# Fitting a minibinder to the strands and helices of a phage protein

A phenylalanine, its broad ring carried on a β-strand, is the most distinctive residue of a site otherwise rich in charged and polar side chains. The site belongs to a phage protein, and the sequence used here may represent only one of its domains.

Target sequence: MKFEKDVAKVKLYFYDGNTFNETYGEFKLNPKAFANRLMRDIDRGNQILFSDNFYDGEDIKSFEIVNYDELLERHLERMAEEDESEE

Starting sequence of the 91-residue minibinder: SIEEIIKNGLNVDIPKEEYTVEEIIEILEELLEIFKEVYKLAKEEGKYVMILLAHYDDKVKVFIGPAKGEYTEEDAEEDVQDVIEVLKEEQ

Structure prediction before any mutation:
Amino acid sequence: MKFEKDVAKVKLYFYDGNTFNETYGEFKLNPKAFANRLMRDIDRGNQILFSDNFYDGEDIKSFEIVNYDELLERHLERMAEEDESEE
Amino acid sequence: SIEEIIKNGLNVDIPKEEYTVEEIIEILEELLEIFKEVYKLAKEEGKYVMILLAHYDDKVKVFIGPAKGEYTEEDAEEDVQDVIEVLKEEQ
Repeated sequence: MKFEKDVAKVKLYFYDGNTFNETYGEFKLNPKAFANRLMRDIDRGNQILFSDNFYDGEDIKSFEIVNYDELLERHLERMAEEDESEE
Repeated sequence: SIEEIIKNGLNVDIPKEEYTVEEIIEILEELLEIFKEVYKLAKEEGKYVMILLAHYDDKVKVFIGPAKGEYTEEDAEEDVQDVIEVLKEEQ
């Protein structure tokens, strides 16, 4: 099997004690911006869209981007490659 | 209708195998303009609306509809632009 796709792996912790593991698309965003968007929508009680599911932000106590460090490393590599190609 | 979107929402799936990246970007820009029209009417009615986007291997999913909390046109522009930037990297 080839390498896994670039997805954000997000663990959601609900106030009722339930947890859910979700993925977000083919992930090429800045992971800090993605985390800020999740916090924004949770703080506002808005819906959050993942692969096949909506979640109400008001039900979510906290979240964890499980592969955050990997996403950040890949983001920084993409930024460095873009700079080099401009030369 | 705009009022139907405010009440029930609008769901759009944009399959990547049927559209070029440029076509998908044009569709997303059109959906952002639809959101702005919906936002304007919703604001007059004291209601919240939002645009949600998800980028997947085979499609982009978009929802425009009722929100439980504040969501601004600036938020929408940022969220749409984030997906557009990802799509441009795929070219």

All structures and binding effects described here were computed, and none was measured. Each step introduced one or two mutations into the reference, meaning the best binder found up to that point.

## The binder's loops, strands and third helix

Step 1 combined K16R, in a loop, with E90D, in the third helix, and the variant ranked lower than the starting design. Both mutations preserved charge, one substituting a guanidinium group for an amine and the other shortening an acid. Neither the start nor the variant could be placed reliably on the target, so no contacts were available to explain the difference.

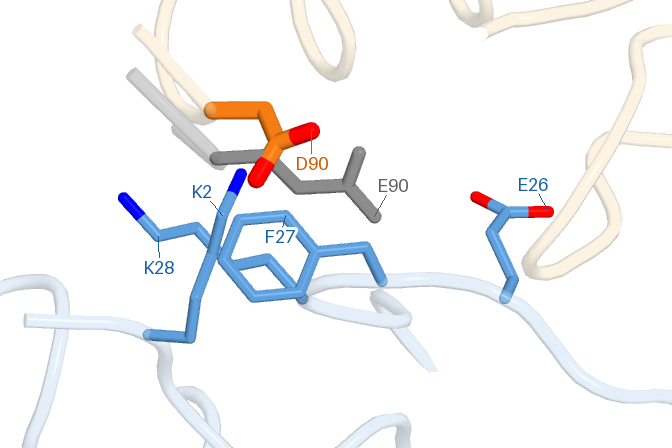
E90D near target K2, E26, F27 and K28, with the old side chain in gray, the new one in orange and the target's residues in blue. These views use one predicted model apiece and draw its polar contacts as dashes; some don't hold up in repeat predictions, and the text doesn't count them.

In step 2, A54R and Y56W together lowered the predicted affinity. Both enlarged side chains on the binder's second strand, and arginine also put a charge where there had been only a methyl group. The binding mode remained uncertain, and the two effects could not be separated.

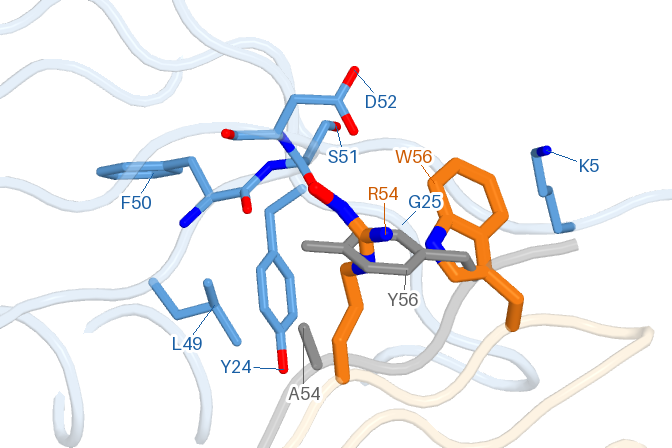
A54R and Y56W with target residues including Y24, G25, L49, F50 and D52.

The loop mutation E70Q, in step 3, was predicted to bind worse. Replacing the acid with an amide removed a negative charge while keeping nearly the same shape, but this did not settle the binder into a defined position.

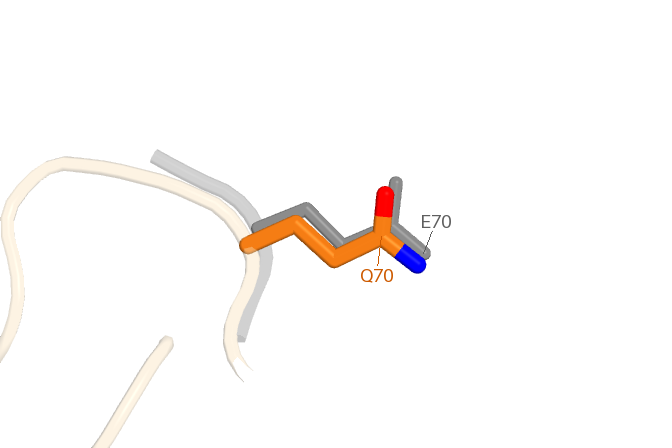
E70Q, with no target residue close enough to be drawn.

Step 4 made F63Q on the third strand, and it ranked lower. A flat, hydrophobic ring gave way to a flexible polar side chain that is less suited to nonpolar packing. Without a trustworthy complex, the loss could not be traced to a particular contact.

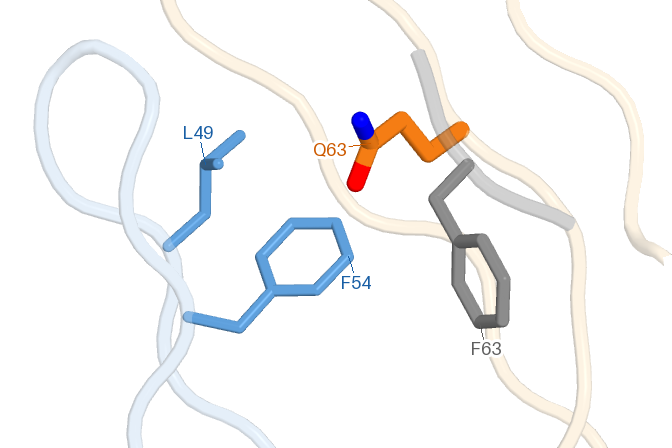
F63Q beside target L49 and F54.

With K61N and V86H, in step 5, the predicted affinity was lower. The first removed a positive charge from the third strand, and the second put a polar ring in place of a small hydrophobic group on the third helix. The docking again stayed unresolved.

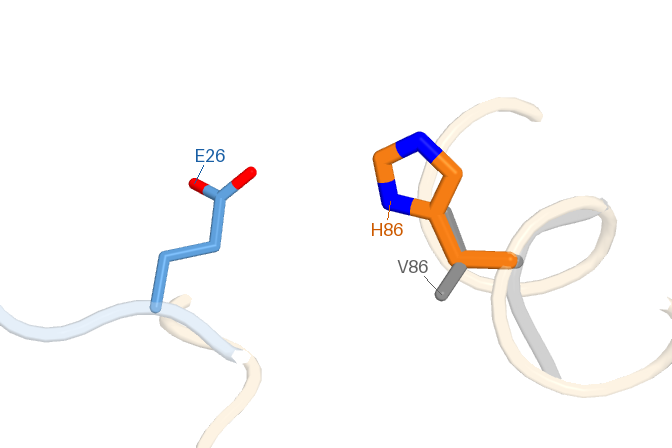
V86H near target E26, with the old binder laid onto the new pose.

P66M, in step 6, ranked below the reference. Methionine freed the third strand from proline's backbone constraint and added a long nonpolar side chain, yet no dependable interface formed.

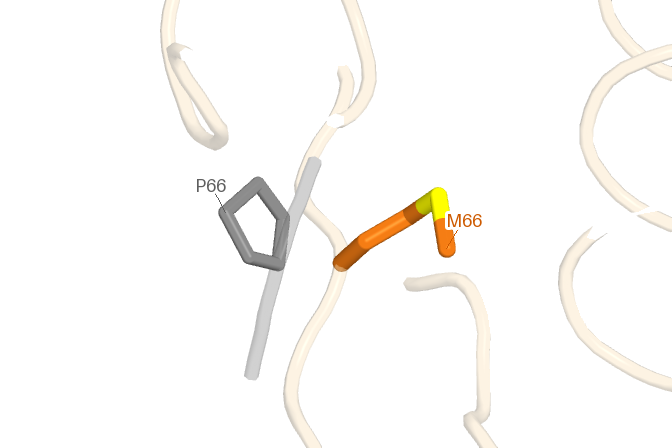
P66M, with the old binder laid onto the new pose and no target residue near enough to draw.

Step 7 tested D75Q, which was predicted to bind worse. This position on the third helix gained length but lost its charge, and with it the ability to form a salt bridge. The model was too uncertain to show whether that mattered.

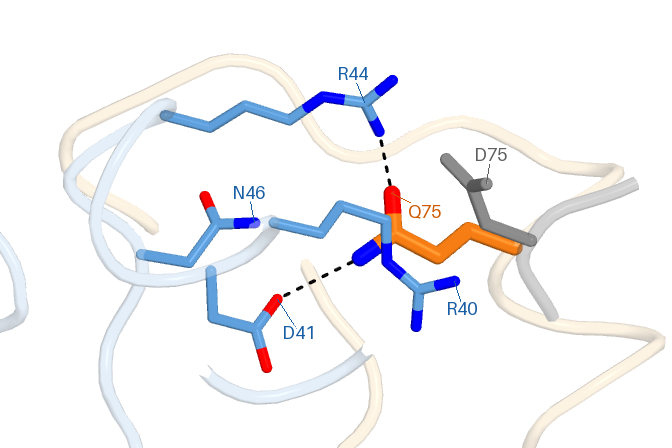
D75Q with target R40, D41, R44 and N46.

For G69Q, in step 8, the predicted affinity was lower. Glycine permits loop conformations that other residues adopt poorly, so glutamine may have strained the loop, although there were no reliable contacts to support this reading.

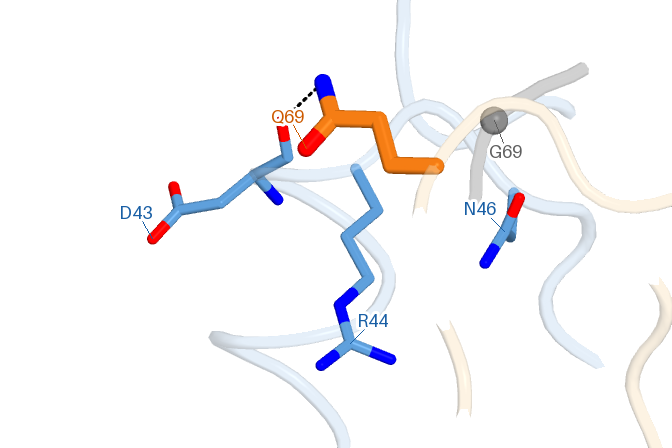
G69Q next to target D43, R44 and N46.

Step 9 introduced D82T and ranked lower. It replaced an acid on the third helix with a neutral, β-branched residue that is not especially favorable in helices. The binder's placement stayed in doubt, and the starting design remained the reference.

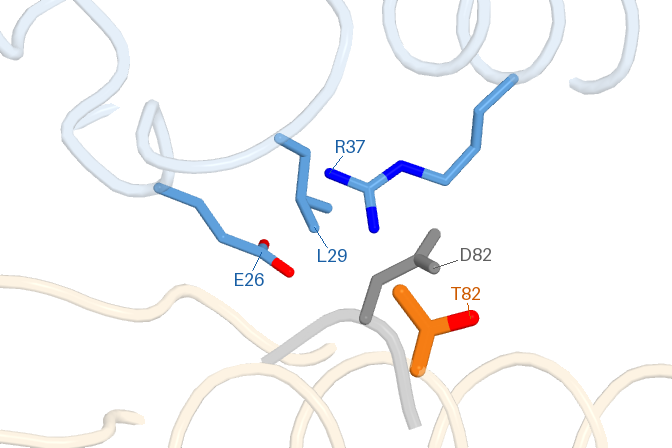
D82T with target E26, L29 and R37.

## The target's R44 and the adjoining loop

Step 10 paired E70M with D75E, and the variant was predicted to bind better. Where there had been no credible arrangement, a defined complex now appeared. Binder E75 formed a salt bridge with R44 on a target helix, while the backbone of binder M70 made hydrogen bonds to target R44 and the loop residue N46.

Glutamate reaches one methylene farther than aspartate and, unlike the glutamine of step 7, keeps its charge, which plausibly suited the arginine. The part played by methionine was less clear, since its hydrogen bonds used the main chain. Simply removing the charge at position 70 had not helped in step 3. Neither mutation was tested alone, so the gain belonged to the pair, and both were carried into the new reference.

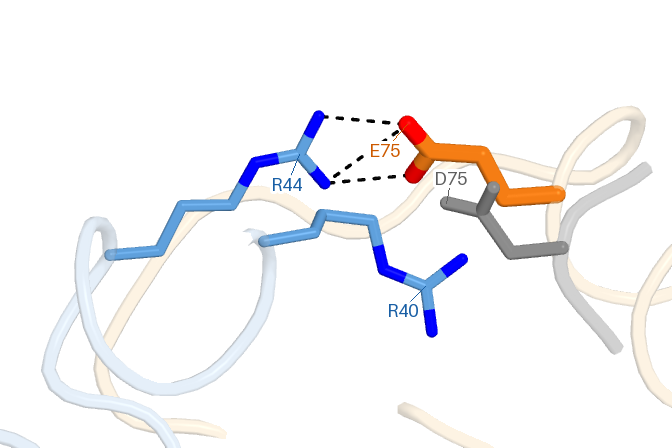
D75E with target R40 and R44.

## The binder's sheet

In step 11, K61H and F63R together gave a much lower predicted affinity. In the reference, binder K61 lay against target L49 and D52 and formed a salt bridge with the latter, while binder F63 rested on target F54. The variant had no reliable position on the target. It had given up both a charge pair and a contact between aromatic rings, and this step alone could not show which loss mattered.

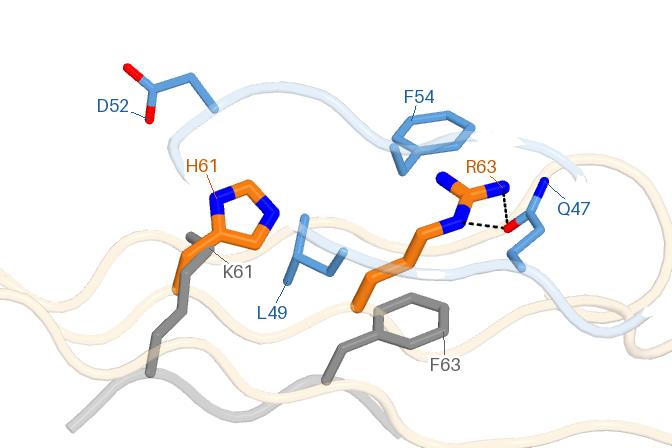
K61H and F63R with target Q47, L49, D52 and F54.

M50Q, in step 12, ranked far lower. Binder M50, on the second strand, had packed against target N46, the same residue that bonded to the backbone of binder M70. With glutamine, the defined complex was lost. The two side chains are similar in length, which suggested that the nonpolar character of methionine was what mattered.

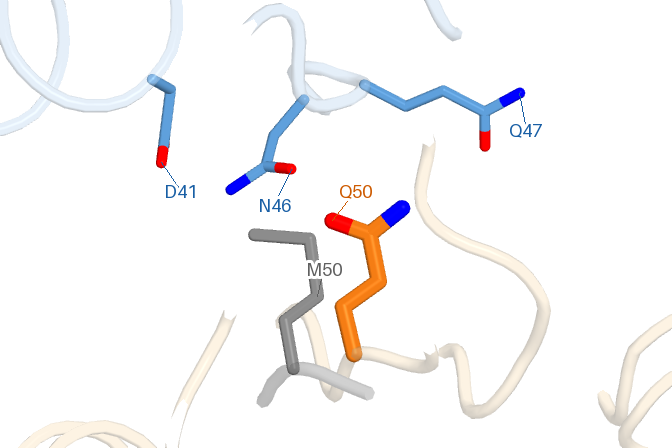
M50Q beside target D41, N46 and Q47.

Step 13 combined H55L with the reversion M70E, and the result was predicted to bind worse. Binder H55, on the second strand, had been in contact with target E26, and the M70 backbone had bonded to target R44 and N46. None of these contacts could be established in the variant, whose placement was uncertain. Leucine may have been a poor neighbor for the target's glutamate, but the restored acid at position 70 could equally have been responsible.

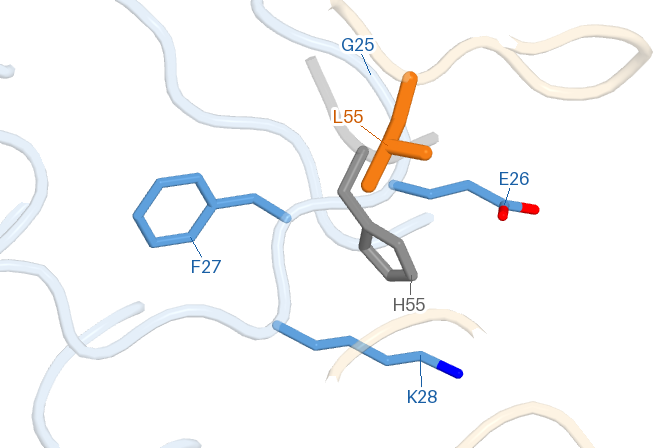
H55L with target G25, E26, F27 and K28.

Step 14 made K61H alone, and the predicted affinity was much higher. Histidine gave up the salt bridge that lysine had made with target D52 but formed a hydrogen bond to that residue instead. It still packed against target L49 and D52, and it added contact with target F54 and a hydrogen bond to the backbone of target S51. A compact ring with polar nitrogens apparently suited this boundary between hydrophobic and polar surface better than a flexible lysine did. The smaller asparagine had brought no gain in step 5, though it was tested with a second mutation and before a defined complex existed.

The neighboring strand also engaged more closely. Binder H55 gained a main-chain hydrogen bond with target G25, and binder Y56 gained a hydrogen bond to the backbone of target T23. The improvement came despite binder D13 now lying near the like charge of target D52. K61H was kept, and this variant became the reference.

The result also clarified step 11, which differed from this variant only by F63R. That mutation was therefore responsible for the large drop, probably because a charged side chain could not replace the ring lying against target F54. The lower rank of F63Q in step 4 was consistent with this.

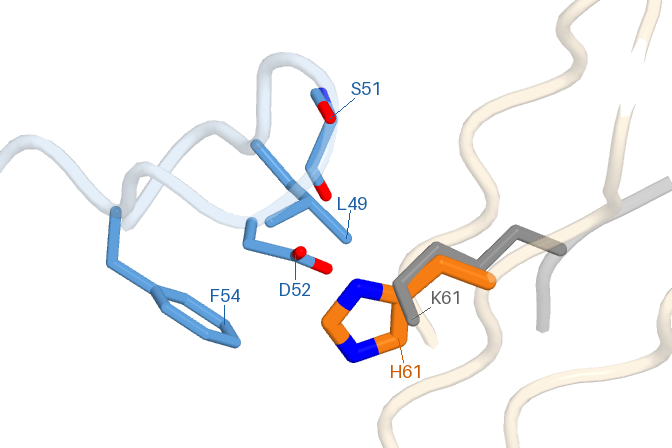
K61H with target L49, S51, D52 and F54.

## The target's N46 and the edges of the interface

In step 15, M50Q with M70E ranked far below the reference. The complex remained defined, but binder Q50 only grazed target N46 and Q47, whereas methionine had packed against N46. Binder E70 kept the backbone hydrogen bond to target R44 and lost the one to N46. Elsewhere, binder Y71 gained contact with target R40, while binder Y56 lost its packing on target F50. Both mutated positions had thus loosened their hold on target N46, although their shares of the penalty could not be assigned.

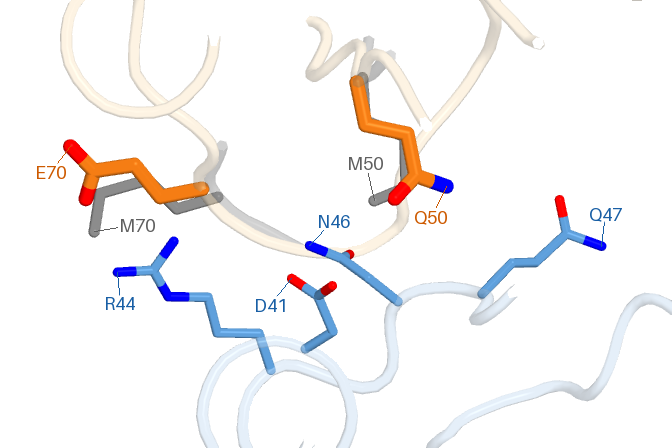
M50Q and M70E with target D41, R44, N46 and Q47.

The variant of step 16, carrying D57E and D82N, was predicted to bind much worse. Binder D57, in a loop, had packed against target K5 and formed a salt bridge with it, while binder D82 had only brushed target L29 and R37. After the mutations, no dependable complex remained. The longer glutamate may have misplaced the charge facing the lysine, or neutralizing D82 may have weakened a longer-range attraction to the arginine. The pair did not distinguish these possibilities.

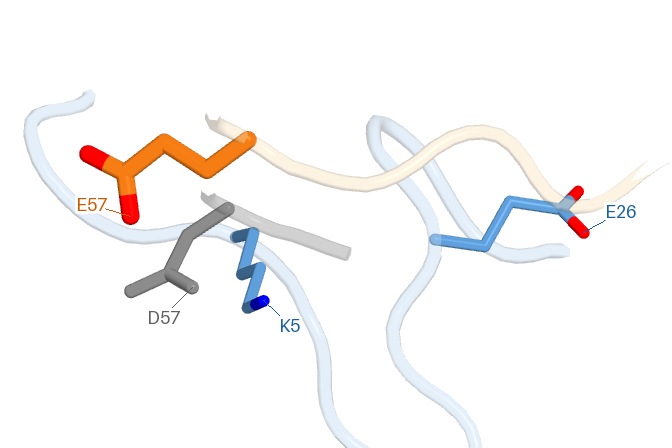
D57E with target K5 and E26.

Step 17 applied M50Q alone to the reference containing H61, and the predicted affinity was much lower. Glutamine still packed against target N46, so the local contacts did not explain the result. As in step 15, however, binder Y56 no longer packed on target F50. Methionine may therefore have helped to seat the second strand as a whole. Its replacement was enough to cause a large loss without any change at position 70.

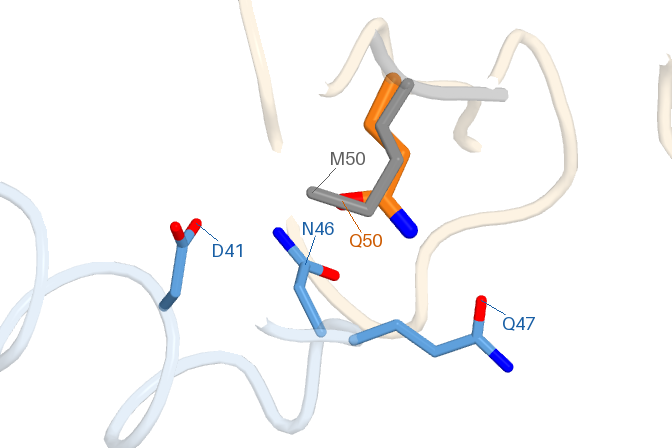
M50Q near target D41, N46 and Q47.

Step 18 joined L53W to the reversion E75D, and the variant ranked far lower. Binder L53, on the second strand, had made only marginal contact with target Y24, while binder E75 had packed on target R40 and formed the salt bridge with R44. The variant could not be placed with confidence. A shorter acid falling short of the arginine would agree with step 10, but the bulky tryptophan might also have disturbed the binder's sheet. Neither mutation was kept.

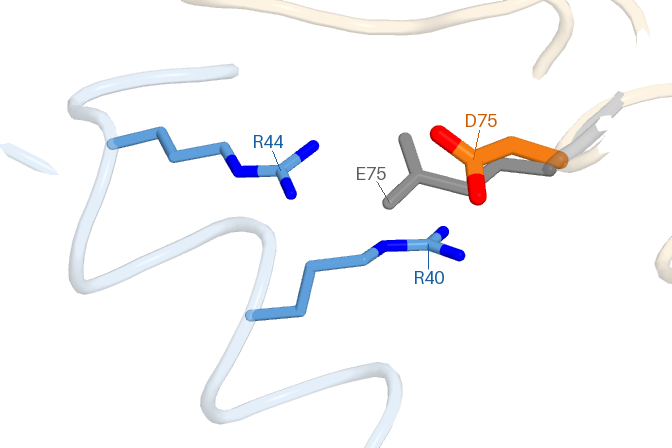
E75D with target R40 and R44, the variant laid onto the earlier design's pose.

## The interface as a whole

The best design overall came from step 14 and carried K61H, E70M and D75E. It ranked far higher than the start and had a confidently predicted interface.

Final sequence: SIEEIIKNGLNVDIPKEEYTVEEIIEILEELLEIFKEVYKLAKEEGKYVMILLAHYDDKVHVFIGPAKGMYTEEEAEEDVQDVIEVLKEEQ

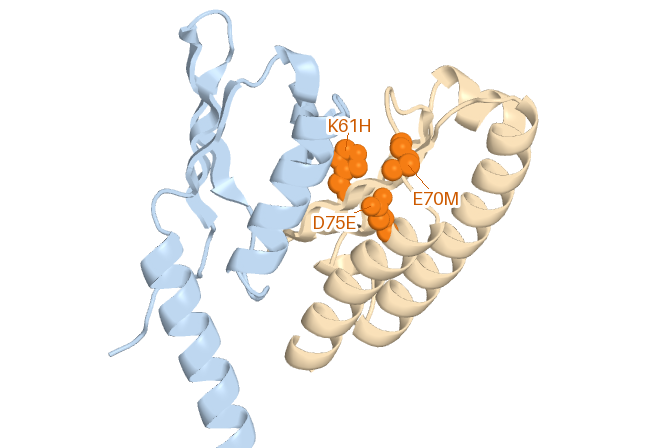
The whole final complex, with the target in pale blue, the binder in pale orange and the side chains that differ from the start as orange spheres.

The predictions favored a binder whose sheet covered the target's L49 and F54 with largely nonpolar side chains, supplied by binder L52, A54 and F63. At the polar edge of that patch, histidine at binder position 61 gave the clearest single gain, combining packing with hydrogen bonds to target S51 and D52, while binder K59 provided a salt bridge to D52. Binder H55 and Y56 lay along target T23 to G25, with the tyrosine also contacting target F50 and S51. Methionine was preferred to glutamine at position 50, beside target N46.

Around the sheet, the favored design offered backbone hydrogen bonds from binder K68, G69 and M70 to target N46, and matched the surrounding charges. Binder E75 paired with target R44, D79 with target R40, D57 with target K5, and K68 with target E58. Binder V86 added packing on target K28 and L29. Many of these roles rested on modelled contacts alone, and M70 and E75 were supported only as a pair.

The predictions argued most clearly against glutamine at binder position 50 and against polar or charged replacements for F63. Changing the length of the acids at positions 57 and 75, or adding bulk at 53, was suspect on weaker evidence from double mutations. Binder D13, E89 and E90 remained near the like charges of target D52, E82 and E26, respectively, and whether removing those charges would raise the predicted affinity was not tested.